Side-chain swaps in a minibinder against a Flavobacteriales NlpC/P60 protein

The target was an NlpC/P60 domain-containing protein from Flavobacteriales.

Target sequence: MISITSCGVFKKSKKISSRDGVVYYAKTYLGTPYVFGGNTKAGIDCSGLIHNAYRMQGYRVPRTVDELRKKGKRISVDRAKKGDIIFFRTSKKRKLTHAGIVVENKNGIPEFIHASTSKGVIISSIGNSYWERTYAQSRRFIKKNK

Starting minibinder sequence: QSLEEIIKELLKIALKEYKKTPEINGKYFVDLEFELKGEKRYAFFIFEDSSNYITAEVKVDNLIIEFELPKKQ

The two are predicted to dock like this:
């Protein structure tokens, strides 16, 4: 794309990966309050954040944690990368109850963006003992070179 | 109609509408749906509104475009 500048408007463009695009969209929700079943800037839940970020990048993924955990390719935590979905068991009652999007993985320790019930949309780390202890699985939905 | 032409038209629409959306941490967010070659696509706009400029960043698929639009003094 050549320049699309006109009338004194400065324009700069860059191409990003699909993984970058998912994380880009998800990060615009930082600070959004948690609302069960929500999918807007007024309030969003954990799988709503994932669903929105993936859909805006052209990927159709399930809306619920329970269905998300059954799809995509299973990936070990130390090999999870930007855009992968990471799942947690945050209830003693047995089932996967929480999920987020990996934003970075350095040295086998992912950071992930998620809508926490207590703090809204934040970035957390597997290096935190709570998240390490509750970690369940990681899944990849975005094929390589996208 | 090219993607560039579509983005320019969508920017005009978003510029008219962004202040109707909530300001969150100094930014306004506008999602616009469009069609290209029979497929539904999305343009996502982030605006920052300052005294001298409106800055806009748009993401469509795998492309990010940044605009700076001076305000009339």
């Amino acid at each position: 794309m050549i320049s699309i500048t006109s009338c004194g408007v400065f324009k700069k463009s860059k191409k990003i990966s699909s993984r970058d695009g998912v994380v880009y969209y998800a990060k615009t929700y930082l600070g959004t309050p948690y609302v069960f079943g929500g999918n807007t800037k007024a309030g969003i839940d954990c799988s709503g954040l994932i669903h929105n970020a993936y859909r805006m990048q052209g990927y159709r993924v399930p809306r619920t944690v329970d269905e998300l955990r059954k799809k995509g390719k299973r990936i070990s935590v130390d090999r999870a990368k930007k855009g992968d979905i990471i799942f947690f068991r945050t209830s003693k009652k047995r089932k996967l109850t929480h999920a987020g999007i990996v934003v970075e993985n350095k040295n086998g320790i992912p950071e992930f963006i998620h809508a926490s019930t207590s703090k809204g949309v934040i970035i957390s780390s597997i290096g935190n003992s709570y998240w390490e202890r509750t970690y369940a699985q990681s899944r990849r939905f975005i094929k390589k070179n996208k | 109609q090219s993607l560039e032409e579509i983005i320019k038209e969508l920017l005009k629409i978003a510029l008219k509408e962004y202040k109707k959306t909530p300001e969150i941490n100094g930014k306004y967010f506008v999602d616009l749906e469009f069609e290209l070659k029979g497929e539904k696509r999305y343009a996502f706009f982030i605006f920052e509104d300052s005294s001298n400029y409106i800055t806009a960043e748009v993401k469509v698929d795998n492309l990010i475009i940044e605009f700076e639009l001076p305000k009339k003094q």

All structures and outcomes below were predicted by computation, and no affinity was measured.

The first mutant carried I64->P in binder strand 4, where I64 had paired its backbone with target K14 and packed against target K14, I16 and Y24. The swap was computed to be strongly unfavorable, and the starting design remained the template. No reliable binding geometry emerged, probably because proline lacks the amide hydrogen used in strand pairing and fits poorly within a sheet.

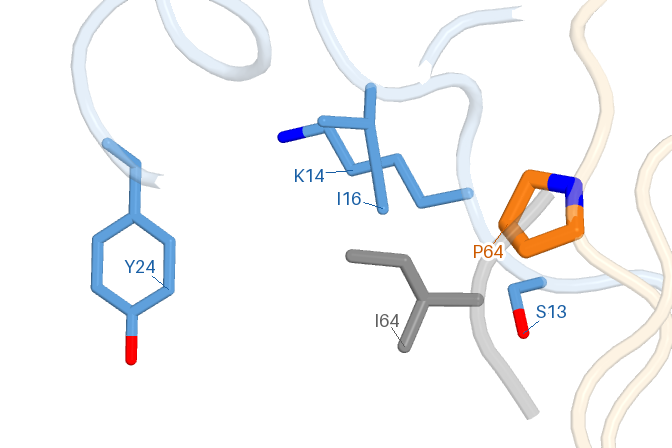
Binder I64->P with target S13, K14, I16 and Y24, showing the old side chain in gray, the new one in orange and target residues in blue. These views use one predicted model apiece and draw its polar contacts as dashes; the description keeps to bonds found in a majority of the models.

F29->I + F67->L replaced two binder rings, one in strand 1 against target T28 and K41, the other in strand 4 against target V9. Computed to be strongly unfavorable, the pair was discarded. The binder could not be placed with confidence. Lost aromatic packing was a plausible cause, although neither swap was tested alone.

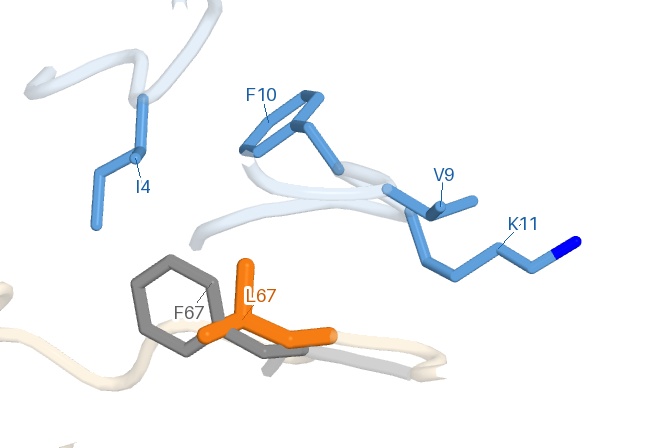
Binder F67->L with target I4, V9, F10 and K11.

E4->M changed a helix 1 glutamate that had no persistent contact with the target. The computed effect was neutral, and the template was retained. Methionine only grazed target F10, apparently burying too little surface to matter, while binder E68 gained a salt bridge to target K11.

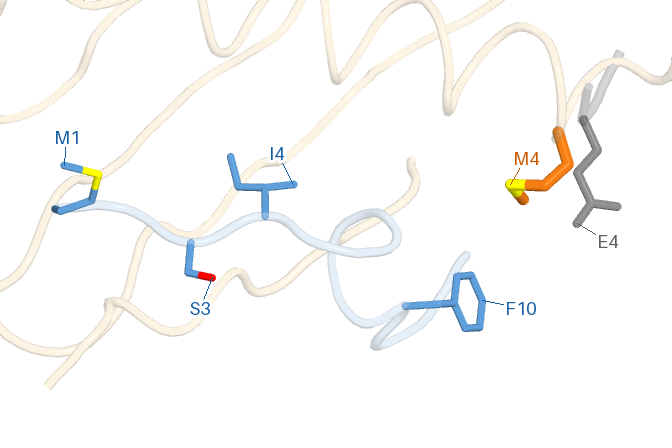
Binder E4->M with target M1, S3, I4 and F10.

I24->F enlarged a binder loop residue that had rested on target K41. This mutant was computed to be favorable and became the template. The ring reached target T32 as well as K41, and neighboring binder N25 gained a hydrogen bond to the backbone of target L30. The broader side chain probably seated the two loops more closely together.

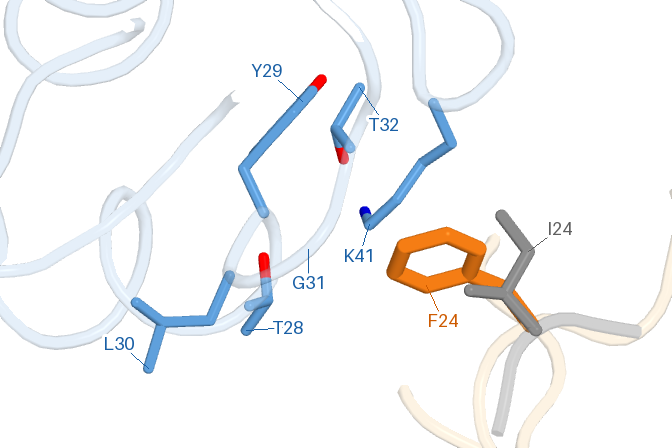
Binder I24->F with target T28, Y29, L30, G31, T32 and K41.

D31->S + E57->F removed two carboxylates from the binder sheet. D31 had hydrogen-bonded to target Y25 and touched target M56, while E57 had hydrogen-bonded to target Y24. The combination was computed to be unfavorable and was dropped. The binder adopted a different pose, with S31 bonding to target Q57 and the backbone of target I16, and F57 finding no lasting partner. The tyrosine hydrogen bonds may have helped hold the original orientation.

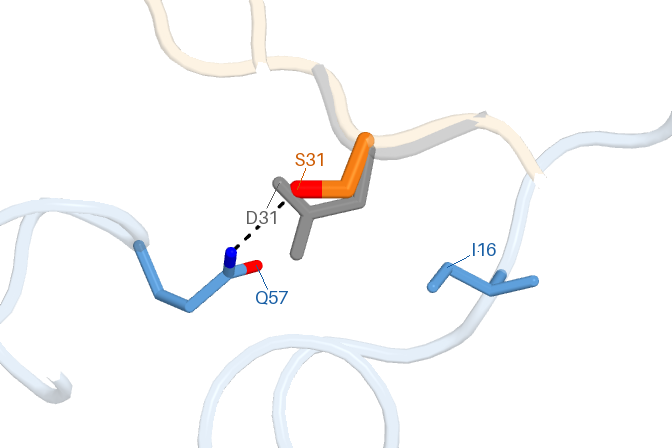
Binder D31->S with target I16 and Q57, the old binder overlaid on the new pose.

K8->W + I65->Y altered a helix residue with no stable target contact and a strand 4 residue lying against target F10. The computed result was unfavorable, so neither swap was kept. Binder W8 brushed target I4, and Y65 lay against target S13. Despite some new contacts elsewhere, backbone bonds to target V9 and K11 disappeared, as did the hydrogen bond to target Y25, suggesting that the added bulk disturbed the strand pairing.

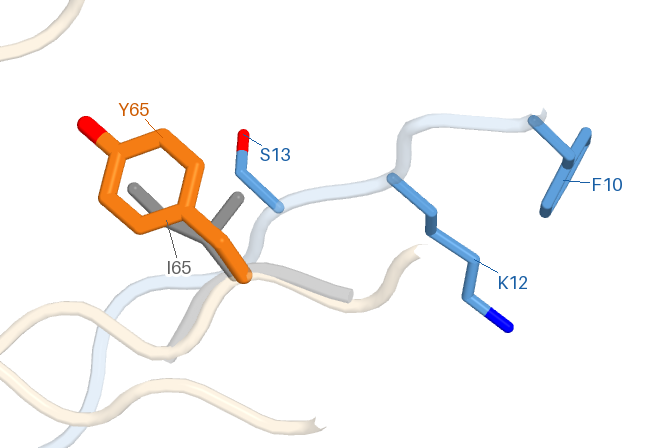
Binder I65->Y with target F10, K12 and S13.

The next mutant combined K59->L + D61->R + E68->K. Binder K59 had touched target I16 and Y24 and, like D61, hydrogen-bonded to target Q57. Binder E68 had paired with the backbone of target V9 and formed a salt bridge with target K11. The set was computed to be favorable and was carried forward. L59 packed against target Y24 and Y25, R61 kept its backbone bond and lay along target Q57, and K68 paired with target F10. Binder D31 traded target Y25 and M56 for a salt bridge to target R55. Leucine plausibly suited the aromatic helix face, but no single swap could be credited.

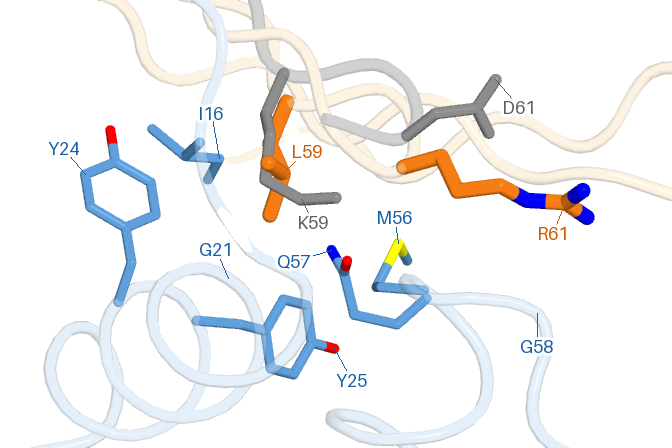
Binder K59->L + D61->R with target I16, G21, Y24, Y25, M56, Q57 and G58.

D31->E + V60->T lengthened the binder acid bridging to target R55 and replaced a strand 3 valine that lacked a regular partner. Computed to be favorable, this pair became the template. E31 kept the salt bridge, hydrogen-bonded to target Y25 and packed against target Y25 and M56. Binder L59 also reached target M56, which T60 only skimmed. The extra methylene probably let one carboxylate serve both polar partners, though its effect was not isolated.

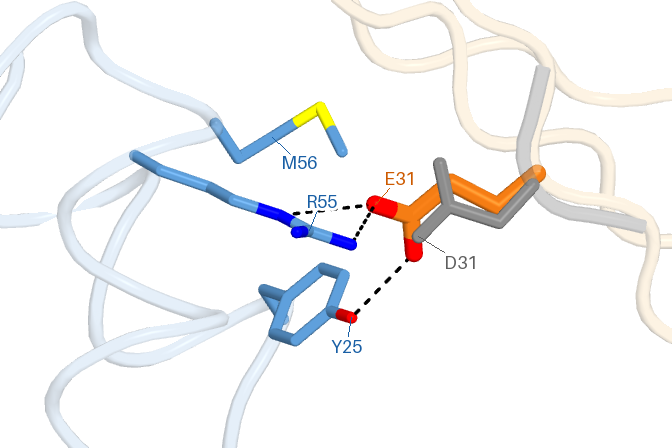
Binder D31->E with target Y25, R55 and M56.

I64->L revisited the binder residue paired with target K14 and resting on target I16 and Y24. It was computed to be neutral and was not adopted. Leucine preserved those contacts and added packing against target K14, while binder E31 lost its packing against target Y25. Either aliphatic isomer apparently sufficed, since both, unlike proline, allow normal strand pairing.

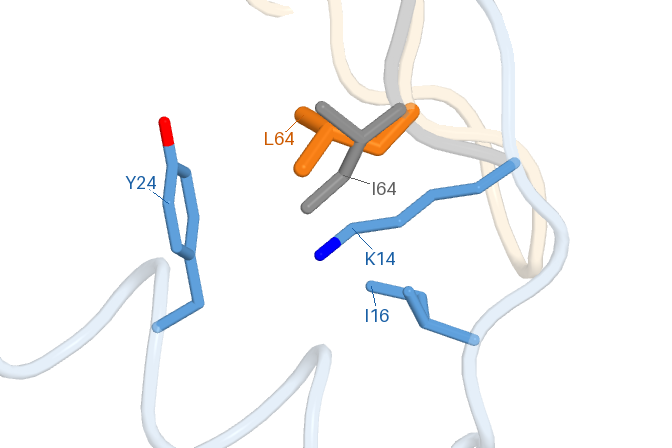
Binder I64->L with target K14, I16 and Y24.

In L15->V + Y42->I + E57->R, the original helix leucine had no consistent target contact, the strand 2 tyrosine lay on target R55 and M56, and the glutamate hydrogen-bonded to target Y24. No appreciable change was computed, and the template stood. Binder V15 met target I4, I42 kept the tyrosine's partners, and R57 scarcely reached target Y24, while L59 lost target Y25. The glutamate's hydrogen bond seemed dispensable here, unless another swap compensated.

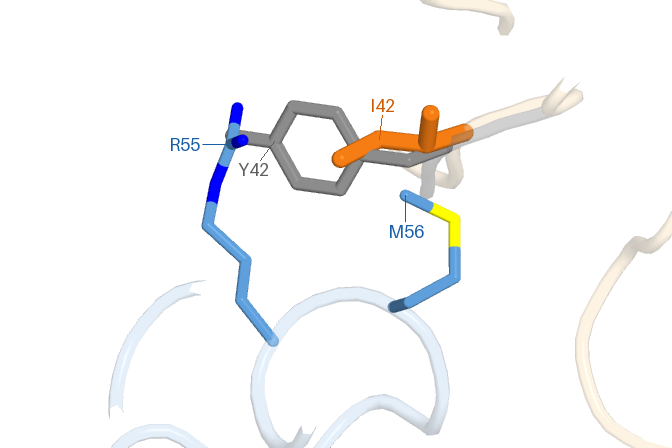
Binder Y42->I with target R55 and M56.

E48->K + K68->E reversed two binder charges, one at a strand 2 site without lasting target contact, the other at a residue paired with and packed against target F10. The mutant was computed to be neutral and was set aside. K48 remained unengaged, while E68 returned to pairing with target V9 and touching target K11. This end of strand 4 appeared to accept either arrangement.

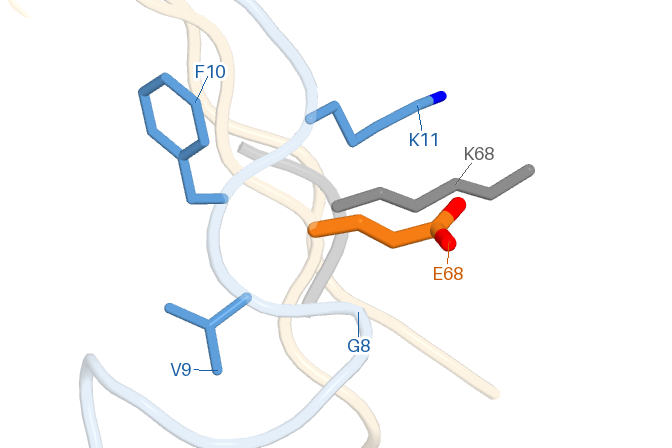
Binder K68->E with target G8, V9, F10 and K11.

F24->L + R61->T shortened two binder loop residues, the first touching target L30, G31, T32 and K41, the second target Q57. The computed outcome was essentially unchanged, and neither was retained. L24 made only glancing contacts, whereas T61 stayed against target Q57 and hydrogen-bonded to the backbone of target M56. That bond may have offset the thinner packing.

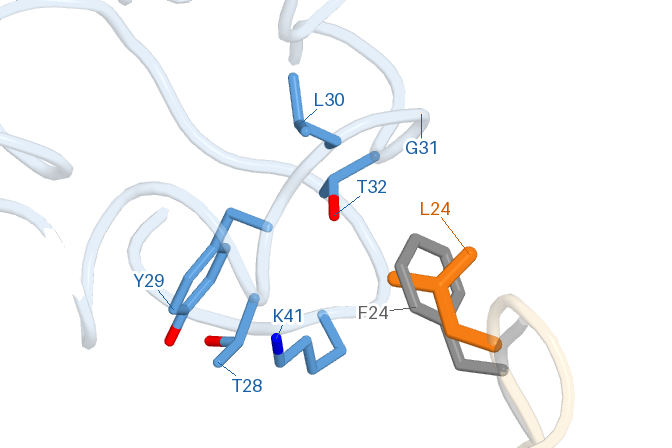
Binder F24->L with target T28, Y29, L30, G31, T32 and K41.

F44->L trimmed a strand 2 residue that had contacted target Y25, T28 and M56. The swap was computed to be favorable and entered the template. Leucine retained only target Y25, so the contacts did not explain the gain. A smaller side chain may simply have fitted more easily against the target helix.

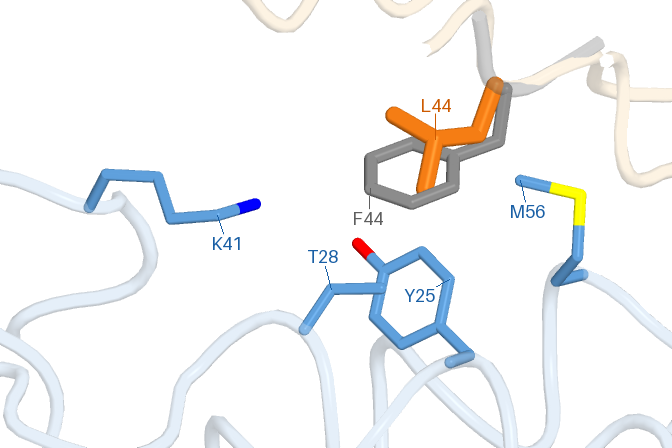
Binder F44->L with target Y25, T28, K41 and M56.

F67->Y + P70->V modified strand 4 residues lying against target K11 and G8, respectively. With a neutral computed effect, the pair was left out. Binder Y67 still met target K11, V70 lightly touched target S3 and T5, and L63 lost target K15. Tyrosine probably reproduced the old ring's packing without gaining from its hydroxyl.

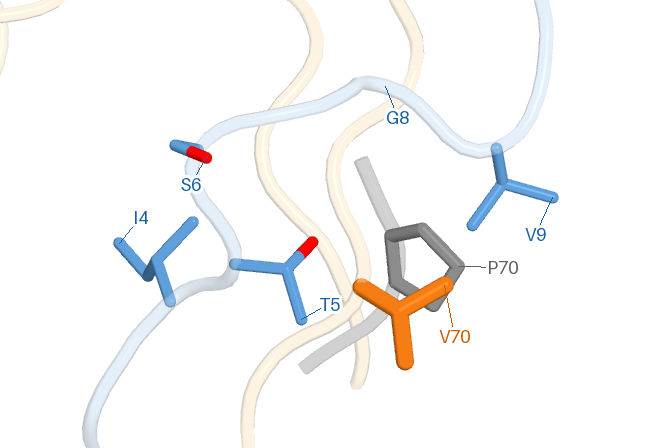
Binder P70->V with target I4, T5, S6, G8 and V9.

F29->A + Y42->L removed one binder ring from target T28 and K41 and another from target R55 and M56. This mutant was computed to be unfavorable and was rejected. L42 kept both partners, but A29 hardly reached target K41. Binder F24 slipped from target T32 and K41 onto T28, and binder N25 lost its bond to target L30. That loosening probably outweighed gains such as a salt bridge between binder E33 and target R55.

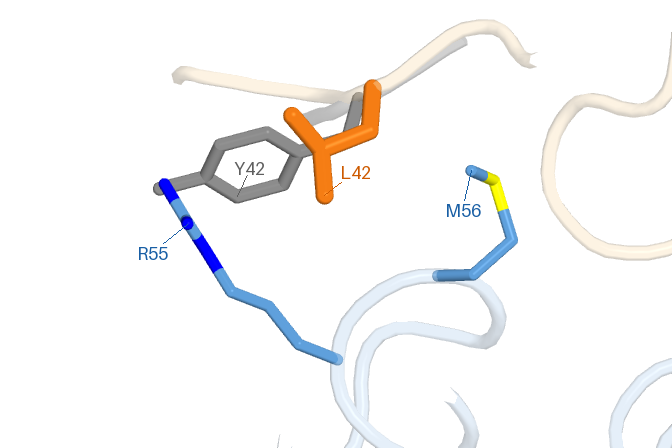
Binder Y42->L with target R55 and M56.

F29->A was then made alone, again removing the ring from target T28 and K41. It too was computed to be unfavorable, and the template kept phenylalanine. Alanine only grazed target K41, and although binder I46 reached target T28, the binder loop again lost contacts with target T32 and L30. F29 therefore seemed to brace that loop as well as pack directly, and its removal could account for the preceding result.

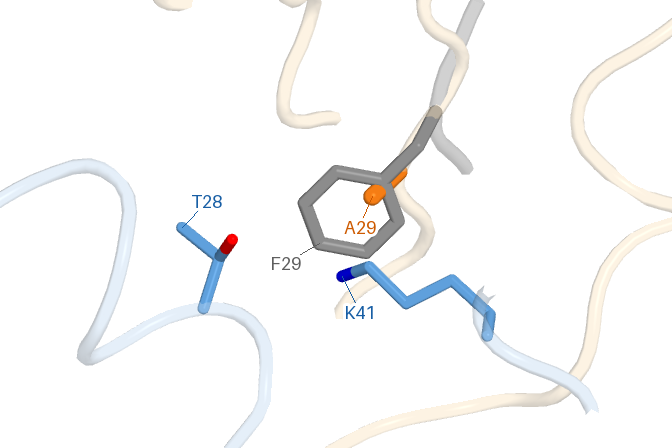
Binder F29->A with target T28 and K41.

L59->I + P70->I changed the binder leucine spanning target Y24, Y25 and M56 and the proline on target G8. The pair was computed to be neutral and was not taken up. I59 retained only target Y24, while I70 stayed on target G8. Binder K71 gained contact with target I2, and binder K72 paired with the backbone of target S3, possibly balancing the reduced helix packing.

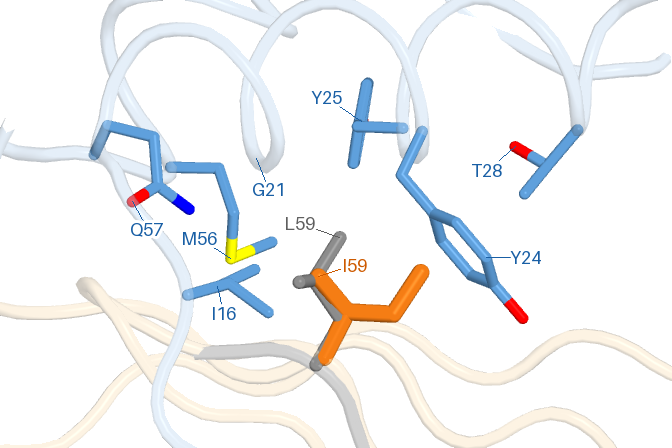
Binder L59->I with target I16, G21, Y24, Y25, T28, M56 and Q57.

K68->N replaced the binder lysine that had paired with and leaned on target F10. The computed effect was negligible, leaving the template unchanged. Asparagine only brushed target G8 and V9, and backbone hydrogen bonding to target Q57 shifted from binder T60 and N62 to R61. Together with the glutamate variants, this suggested little side-chain preference at position 68.

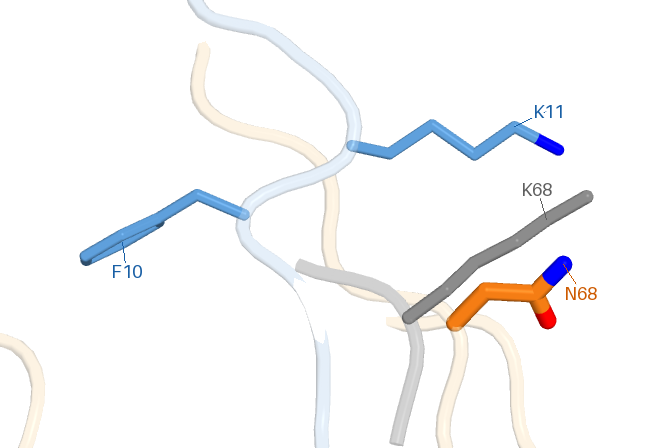
Binder K68->N with target F10 and K11.

The best design overall carried I24->F + D31->E + F44->L + K59->L + V60->T + D61->R + E68->K. It was computed to be strongly favorable relative to the start, and its interface was predicted with confidence.

Final sequence: QSLEEIIKELLKIALKEYKKTPEFNGKYFVELEFELKGEKRYALFIFEDSSNYITAEVLTRNLIIEFKLPKKQ

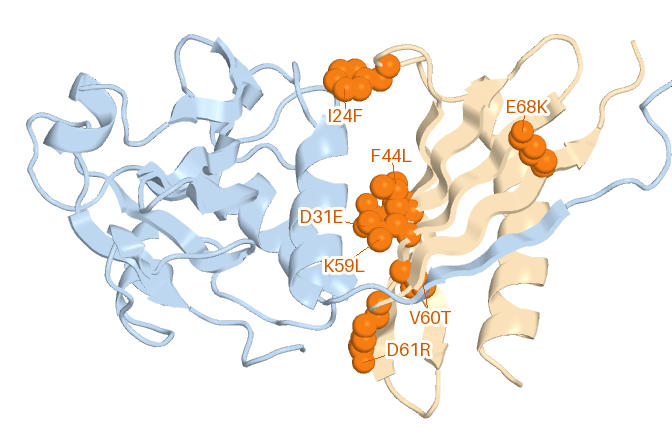
The final complex, with the target in pale blue, the binder in pale orange and side chains differing from the start as orange spheres.

Overall, the predictions favored a binder whose strand 4 and preceding loop paired with the target backbone from F10 to I16, with isoleucine or leucine at binder position 64 covering target I16 and Y24. Against the target helices, they favored leucine at binder position 44 and, within combined swaps, leucine at 59 and a glutamate at 31 that reached both target Y25 and R55. Phenylalanines at binder positions 24 and 29 suited the patch around target T28, T32 and K41, whereas binder positions 42, 61 and 68 appeared more tolerant. The predictions disfavored proline at binder position 64 and alanine at 29. They also disfavored three paired changes: aliphatic residues at 29 and 67, loss of both acids at 31 and 57, and bulky aromatics at 8 and 65.